Side-chain requirements of a minibinder against an HxlR family regulator

The target is a DNA-binding transcriptional regulator of the HxlR family from Methanococcus maripaludis.

Target sequence: MISALAKKNSRAVLELLAEKEEGLHFGEIKKELGIDGRVLTDTLNAFLDFELVTRTAEDESKRMSKVFYAITKRGLEVLKAYTYLDEIQAGKFD

The starting design is a helical minibinder of 65 residues: SIAEKVKKEAKKLVKKAEKSPKSKAVKILVPKIKALLKSEVSGKEEKISLASLIVIQVKLIELMQ

The two are predicted to dock like this:
């Protein structure tokens, strides 16, 4: 559901992943942004549902392997759309 | 498809927004969503339109909370 993307830190998570295009682990994202793990889980699952990010295992041969989240082209287009909306809010509503 | 999923949620959101007390921001964003849903676009324009449709919905939801 798109409403999951409207969570407080959703844009910041996507922006961080755009800065680290090679990807970040869950714990790195949580630490960098200082957000609740439950909120981050819901946010990342919503990003996966809309294909804004990918999730890959660091070592597929291990059951406890760390996973990486990386932004997709669609995620980058969504960030561009946020910038456009900032311009609208700055003066184009009037 | 993702496009169909996004458009389906947009139609539901517009219906919900039209039933709620209307703020200035809601009055501005609902017509933009409707215009994007009416657009028949393909290729590169469809990718831009889809991203815009996602973000405008997110913004409308934030404003309705």
């Amino acid at each position: 559901m798109i409403s999951a993307l409207a969570k407080k830190n959703s844009r910041a998570v996507l922006e961080l992943l755009a800065e680290k295009e090679e990807g970040l682990h869950f714990g790195e994202i949580k630490k960098e942004l200082g957000i609740d793990g439950r909120v981050l889980t819901d946010t990342l699952n919503a990003f996966l549902d809309f294909e804004l990010v990918t999730r890959t295992a660091e070592d597929e041969s291990k059951r406890m392997s760390k996973v990486f989240y990386a932004i997709t082209k669609r995620g980058l287009e969504v960030l561009k759309a946020y910038t456009y909306l900032d311009e609208i809010q700055a003066g184009k509503f009037d | 498809s993702i496009a169909e999923k996004v458009k389906k949620e947009a139609k539901k959101l517009v219906k919900k927004a039209e039933k709620s007390p209307k703020s200035k921001a809601v009055k501005i964003l609902v017509p933009k969503i409707k215009a994007l849903l009416k657009s028949e676009v393909s290729g590169k324009e469809e990718k831009i339109s889809l991203a815009s449709l996602i973000v405008i919905q997110v913004k409308l939801i934030e404003l309705m909370q």

The site on the target is largely helical. It comprises the N-terminal segment from Met1 to Ala6, a patch around Phe50, and a stretch from Arg74 to Asp94 that mixes nonpolar and charged residues. Helix 1 of the starting binder meets the target's N-terminus and Phe50, helix 2 reaches its Phe93 and Asp94, and helix 3 lies across its Ile2, Ala6, Val78, Tyr82 and Leu85.

All structures and binding effects described here are computed, not measured. Each design is made from, and compared with, the best one so far, called the reference.

1. The mutation K59T weakens predicted binding. In the starting design, Lys59 of binder helix 3 rests against target Leu85 and Gln89, whereas the threonine variant cannot be placed on the target with confidence. A short, β-branched side chain may lack the reach of lysine, and it is generally less suited to a helix.

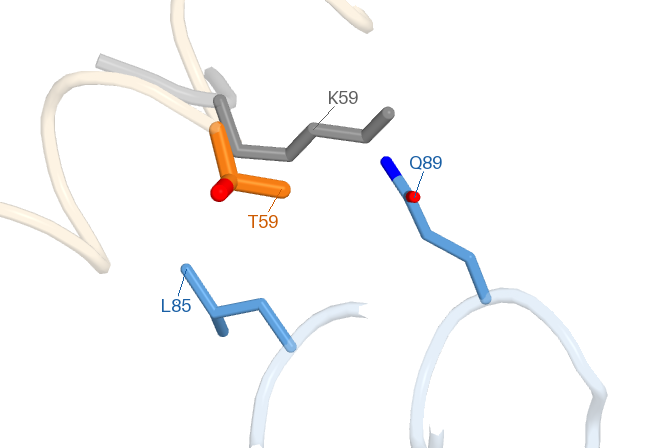
The K59T site with target Leu85 and Gln89, showing the old side chain in gray, the new one in orange and target residues in blue. Dashes in these pictures mark polar contacts in a single prediction; the discussion ignores those that don't recur across predictions.

2. E9M/K24I/E62V scores far below the reference and yields no reliable model of the complex. Originally, binder Glu9 in helix 1 contacts target Met1 and Ile2 and hydrogen-bonds to the latter's backbone. Binder Lys24 in helix 2 forms a salt bridge with target Asp94, and binder Glu62 in helix 3 meets target Ala6. Nonpolar replacements cannot make those polar bonds, but the cost of each mutation cannot be separated.

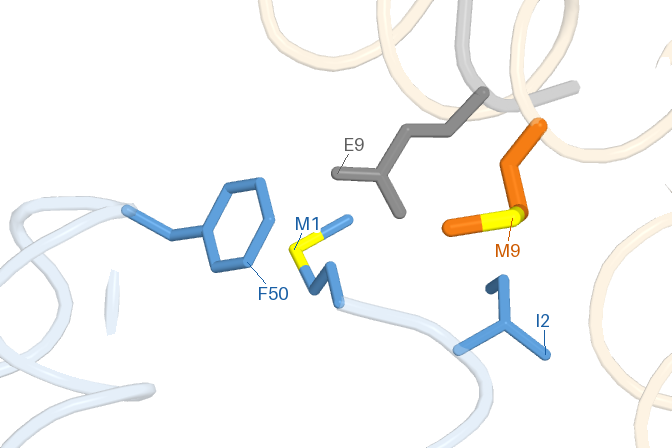
The E9M mutation beside target Met1, Ile2 and Phe50.

3. With E9R/K59L, predicted binding is much weaker, and the binder's placement is again uncertain. Arginine cannot accept a backbone hydrogen bond from target Ile2 as glutamate can, while leucine shortens and neutralizes the side chain facing target Leu85 and Gln89. Either change could be responsible, and the starting design remains the reference.

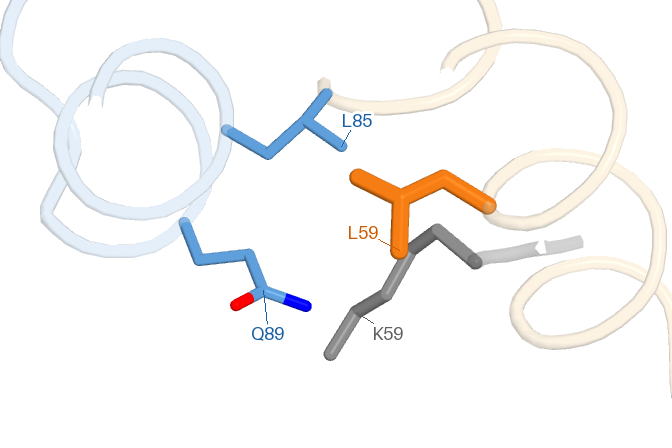
The K59L mutation with target Leu85 and Gln89.

4. S52M strengthens the modelled interaction and is carried forward. Ser52 in binder helix 3 only grazes target Ala81, whereas methionine packs against both Ala81 and Tyr84. The long, flexible side chain probably covers nonpolar surface that serine leaves open. The gain comes even though the salt bridge between binder Lys24 and target Asp94 disappears from this model.

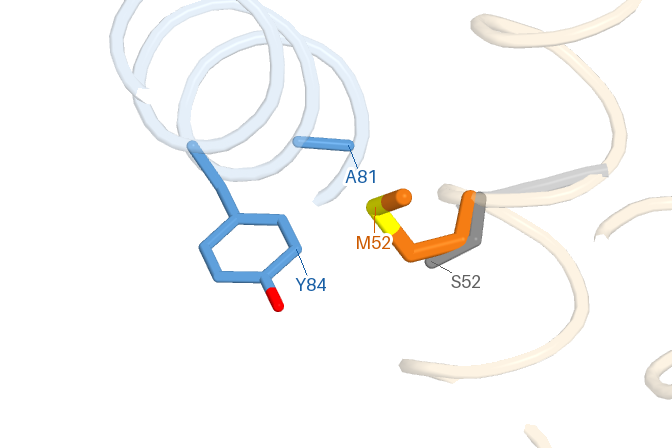
The S52M mutation next to target Ala81 and Tyr84.

5. Predicted binding is reduced by K5Q. Lys5 in binder helix 1 lies against target Phe50, but glutamine keeps no lasting contact. The methylene chain of lysine plausibly serves as a hydrophobic surface for the aromatic ring, a role that the shorter glutamine fills poorly.

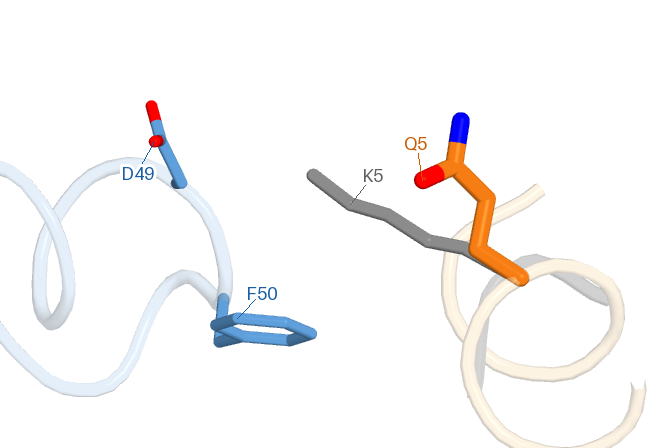
The K5Q mutation near target Asp49 and Phe50.

6. The A25P design scores below the reference. Ala25 in binder helix 2 contacts target Phe93, and proline loses that contact. Because proline lacks a backbone amide hydrogen and restricts the chain, distortion of the helix is a likely contributor.

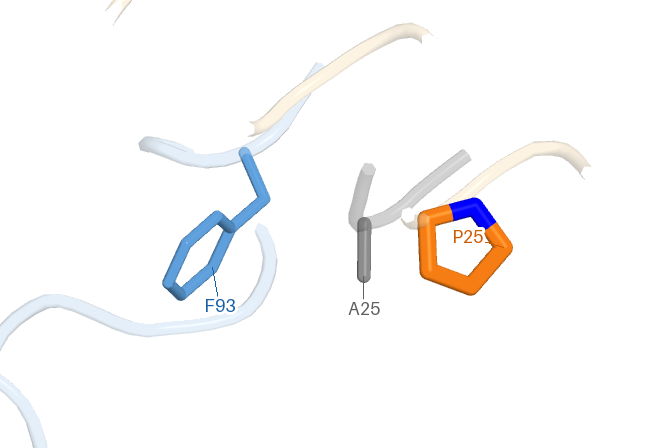
The A25P mutation and target Phe93.

7. I28Q/I54M improves predicted binding and becomes the reference. In binder helix 2, Gln28 gives up the contact that isoleucine makes with target Phe93. In helix 3, Met54 still meets target Ile2 but exchanges target Val78 for Arg74. An unbranched side chain may fit this part of the site more easily, although neither mutation is tested alone and so neither can take the credit.

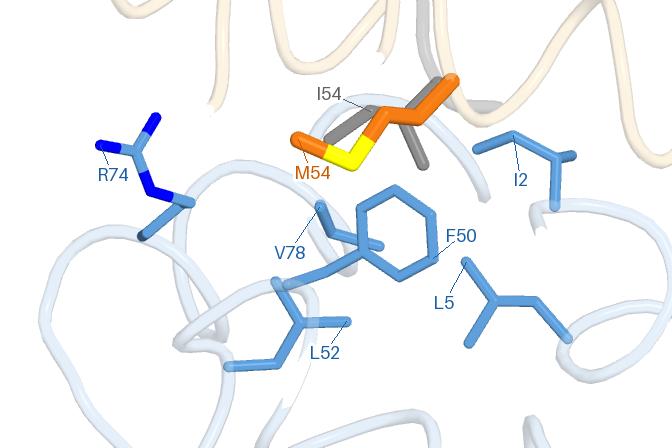
The I54M mutation among target Ile2, Leu5, Phe50, Leu52, Arg74 and Val78.

8. With E9H, the modelled interaction gets much weaker. Histidine still touches target Ile2, but loses both the hydrogen bond to its backbone and the contact with target Met1. Binder Met54 also shifts from target Ile2 to Phe50. This single mutation suggests that the carboxylate at binder position 9 is an anchor, consistent with the general preference of backbone amides at the start of a helix for an acidic partner.

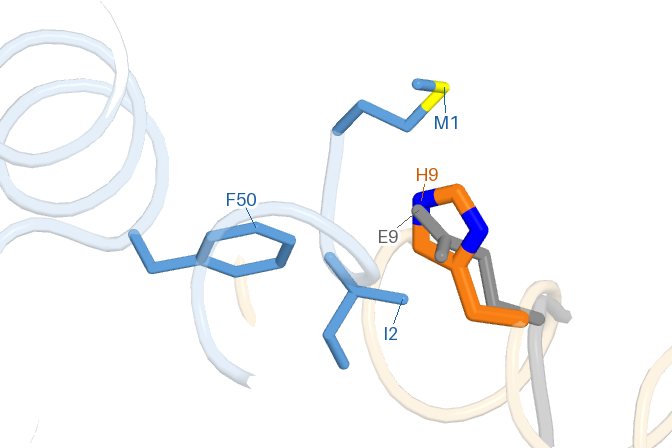
The E9H mutation with target Met1, Ile2 and Phe50.

9. E62Q scores above the reference and is retained. Near the end of binder helix 3, Glu62 has only a marginal contact with target Ala6, while glutamine packs against that residue and hydrogen-bonds to its backbone. Unlike a carboxylate, the amide can donate a hydrogen bond, which probably explains the preference. Binder Met54 also gains a contact with target Phe50.

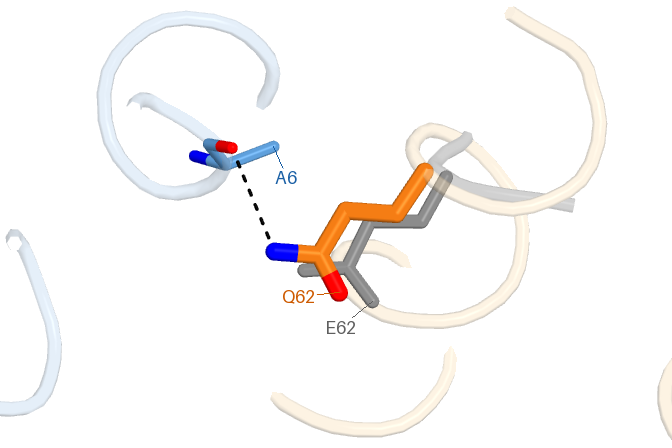
The E62Q mutation beside target Ala6.

10. V6W greatly reduces predicted binding. Val6 in binder helix 1 sits against target Phe50, and with tryptophan no dependable bound arrangement emerges. The space between the helix and the target seems to suit a compact hydrophobic group and may be too tight for an indole ring.

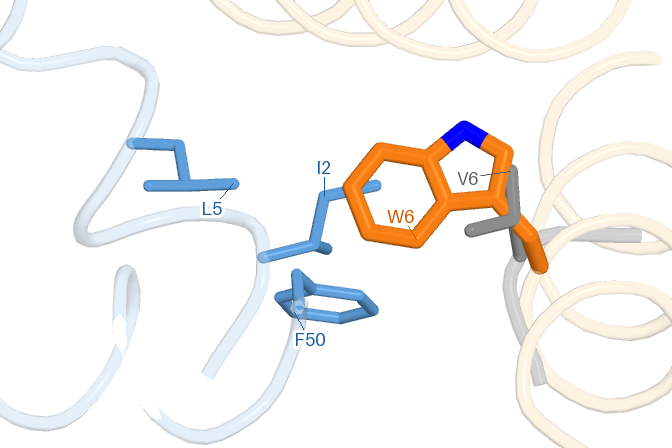
The V6W mutation near target Ile2, Leu5 and Phe50.

11. The L29F/V55I design scores far below the reference. Position 29 in binder helix 2 skims target Gln89 before and after, and Ile55 in helix 3 meets the same target residues as valine: Val78, Ala81, Tyr82 and Leu85. The contacts therefore do not explain the result. Both mutations add bulk, so crowding at the interface or within the binder is possible.

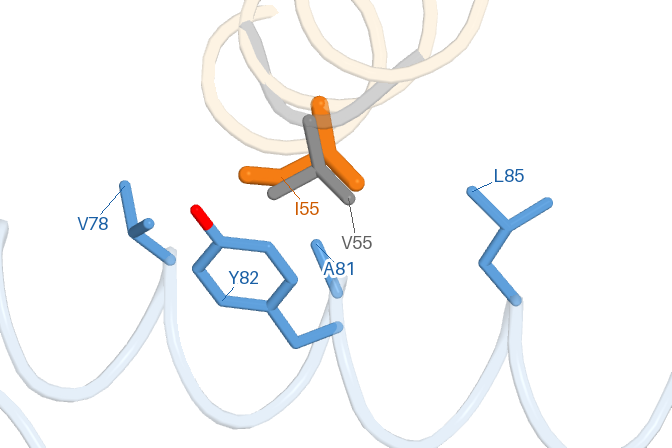
The V55I mutation facing target Val78, Ala81, Tyr82 and Leu85.

12. Predicted binding is much weaker with L29S. Binder Leu29 hardly reaches target Gln89, yet the serine variant has no confidently modelled position on the target. So large an effect at so slight a contact suggests that leucine supports the binder's own fold, which a small polar residue may fail to do.

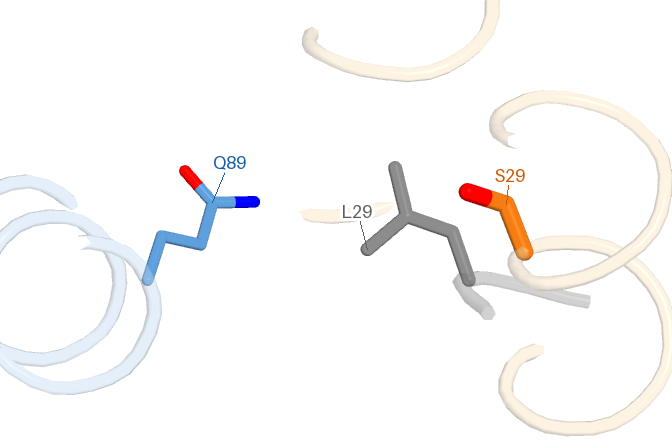
The L29S mutation and target Gln89.

13. I2V/K7M, in binder helix 1, weakens the modelled interaction. Binder Val2 keeps the contacts with target Phe50 and Glu51 and also meets Arg74, while position 7 has no stable target contact in either form. Elsewhere, binder Val55 loses target Val78, and binder Lys47 approaches the similarly charged target Lys73. These indirect shifts may account for the decline, but this design alone cannot assign it to either mutation.

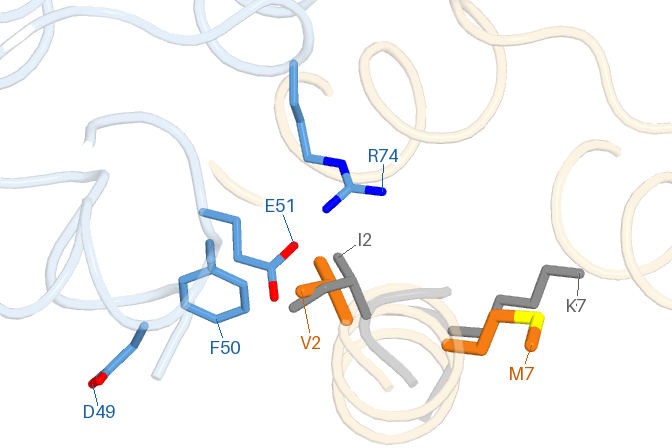
The I2V/K7M mutations with target Asp49, Phe50, Glu51 and Arg74.

14. For E9D/A51G, predicted binding is sharply reduced. Binder Asp9 preserves the contacts of glutamate, including the backbone hydrogen bond to target Ile2. In binder helix 3, Ala51 packs against target Glu77 and Val78, but glycine merely brushes Val78 and Ala81, and binder Met54 loses target Arg74. Lost packing and a more flexible helix offer one explanation, although a cost from the shorter aspartate cannot be excluded.

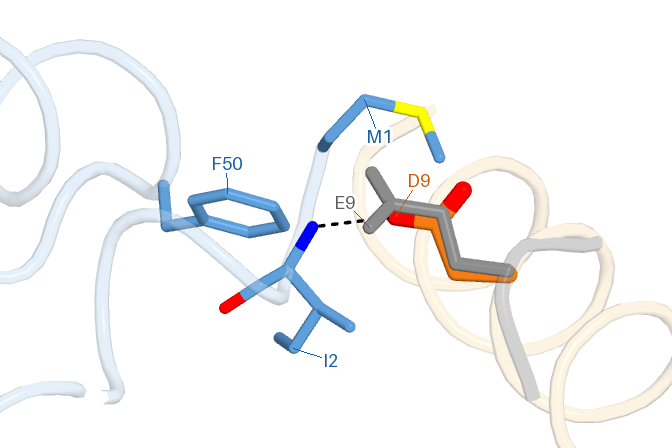
The E9D mutation beside target Met1, Ile2 and Phe50.

15. K32M gives stronger predicted binding and enters the reference. Lys32 in binder helix 2 lightly touches target Ile88, and methionine makes similarly faint contact with Leu85 and Ile88. The contacts explain little, but an uncharged side chain may be better accommodated at the edge of this hydrophobic patch.

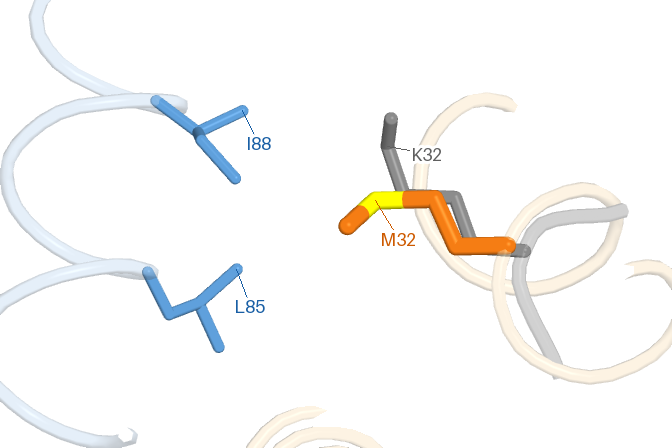
The K32M mutation near target Leu85 and Ile88.

16. A51D scores below the reference. Aspartate keeps alanine's contacts with target Glu77 and Val78 and forms a salt bridge with target Arg74, but it also places a negative charge beside Glu77. Binder Ile2 loses target Arg74, binder Lys5 loses a hydrogen bond to the backbone of target Asp49, and binder Met54 moves from target Ile2 to Leu5. Repulsion and the cost of partly burying a charge probably outweigh the new ion pair.

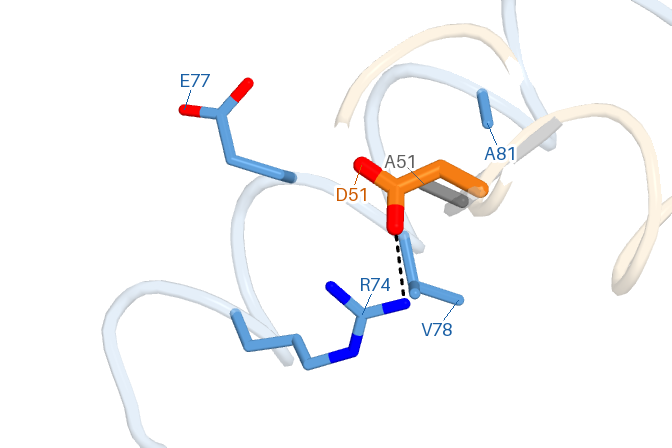
The A51D mutation among target Arg74, Glu77, Val78 and Ala81.

17. A25G leaves predicted binding essentially unchanged, and the reference stands. In this background, neither alanine nor glycine at binder position 25 contacts the target consistently, so the methyl group appears dispensable. Binder Gln28 gains a contact with target Gln89, while binder Lys5 loses its hydrogen bond to the backbone of target Asp49.

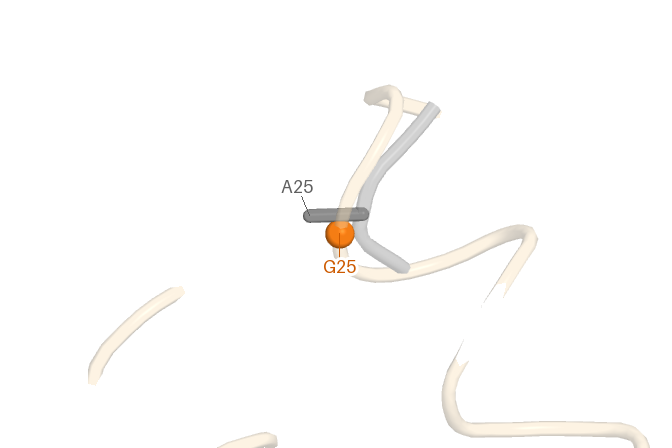
The A25G mutation, with no target residue near enough to be drawn.

18. With A25G/K47E/V55A, the modelled interaction gets stronger, and all three mutations are kept. In binder helix 3, Lys47 has no persistent target contact, whereas Glu47 forms a salt bridge with target Arg74. Binder Ala55 retains target Ala81 and Tyr82 but releases Val78 and Leu85, and binder Gly25 just reaches target Gln89. Nearby, binder Leu50 gains target Arg74 and binder Met52 gains target Leu85. Against this, packing is lost between binder Ile2 and target Arg74 and between binder Gln62 and target Ala6, as is the hydrogen bond from binder Lys5 to target Asp49. Since A25G alone is neutral, the gain probably comes from the new charge pair, from a smaller residue letting helix 3 settle differently, or from both.

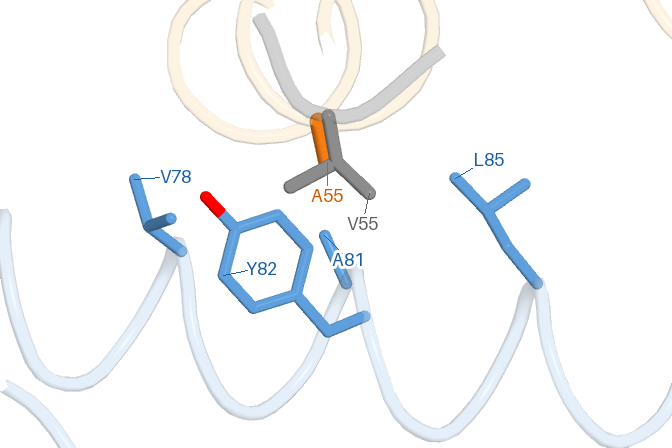
The V55A mutation facing target Val78, Ala81, Tyr82 and Leu85.

19. I2V alone scores about level with the reference and is not adopted. Isoleucine and valine at binder position 2 both lie against target Phe50 and Glu51, so the extra carbon seems to add little. This points to K7M as the likelier cause of the decline in design 13, although the two backgrounds differ.

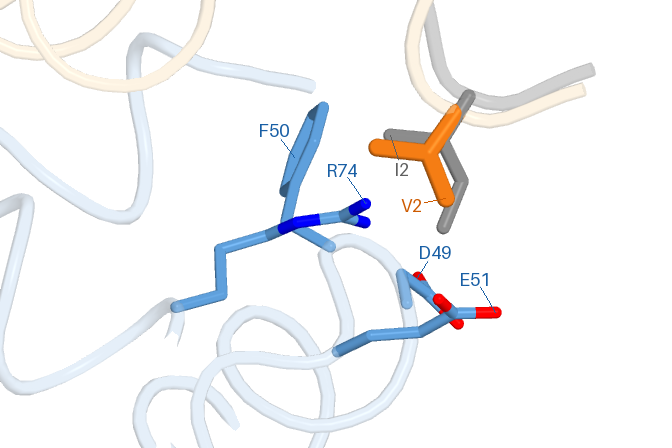
The I2V mutation with target Asp49, Phe50, Glu51 and Arg74.

The best design overall is design 18, which carries A25G/I28Q/K32M/K47E/S52M/I54M/V55A/E62Q relative to the start. Its predicted binding is far stronger than that of the starting design, and its interface is modelled with confidence.

Final sequence: SIAEKVKKEAKKLVKKAEKSPKSKGVKQLVPMIKALLKSEVSGKEEEISLAMLMAIQVKLIQLMQ

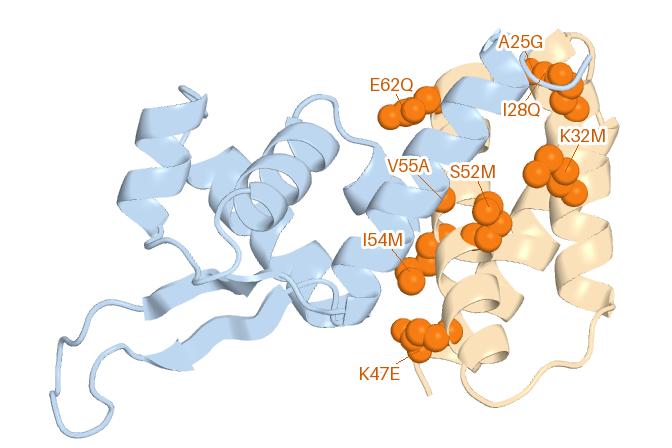
The whole final complex, with the target in pale blue, the binder in pale orange and the side chains that differ from the start as orange spheres.

Against this target, the predictions favor a mostly nonpolar face on binder helix 3 that combines small and flexible side chains. Binder Ala51 and Ala55 sit against the target helix bearing Val78, Ala81 and Tyr82. Binder Met52 extends to target Tyr84 and Leu85, while binder Met54 reaches target Ile2, Phe50, Leu52 and Arg74. Of these two methionines, only Met52 is supported by a single mutation. Binder Val58 and Ile61, which are never varied, cover the target's N-terminal helix, and on binder helix 2 methionine is preferred to lysine at position 32, beside target Ile88.

Around this face, the models favor polar groups matched to their partners: an acceptor at binder Glu9 for the backbone of target Ile2, and an amide at binder Gln62 for the backbone of target Ala6. In the final model, binder Glu47, Lys59 and Lys24 pair with target Arg74, Asp86 and Asp94, respectively. Target Phe50 is best served by isoleucine or valine at binder position 2, the long chain of Lys5 and the compact Val6.

On the binder, the predictions argue against removing the carboxylate at position 9, placing a large ring at 6, shortening the lysines at 5 or 59, and introducing proline at 25 or serine in place of Leu29. They also disfavor enlarging positions 29 and 55 together, and putting an acid at 51, where a salt bridge to target Arg74 comes with a like charge beside target Glu77.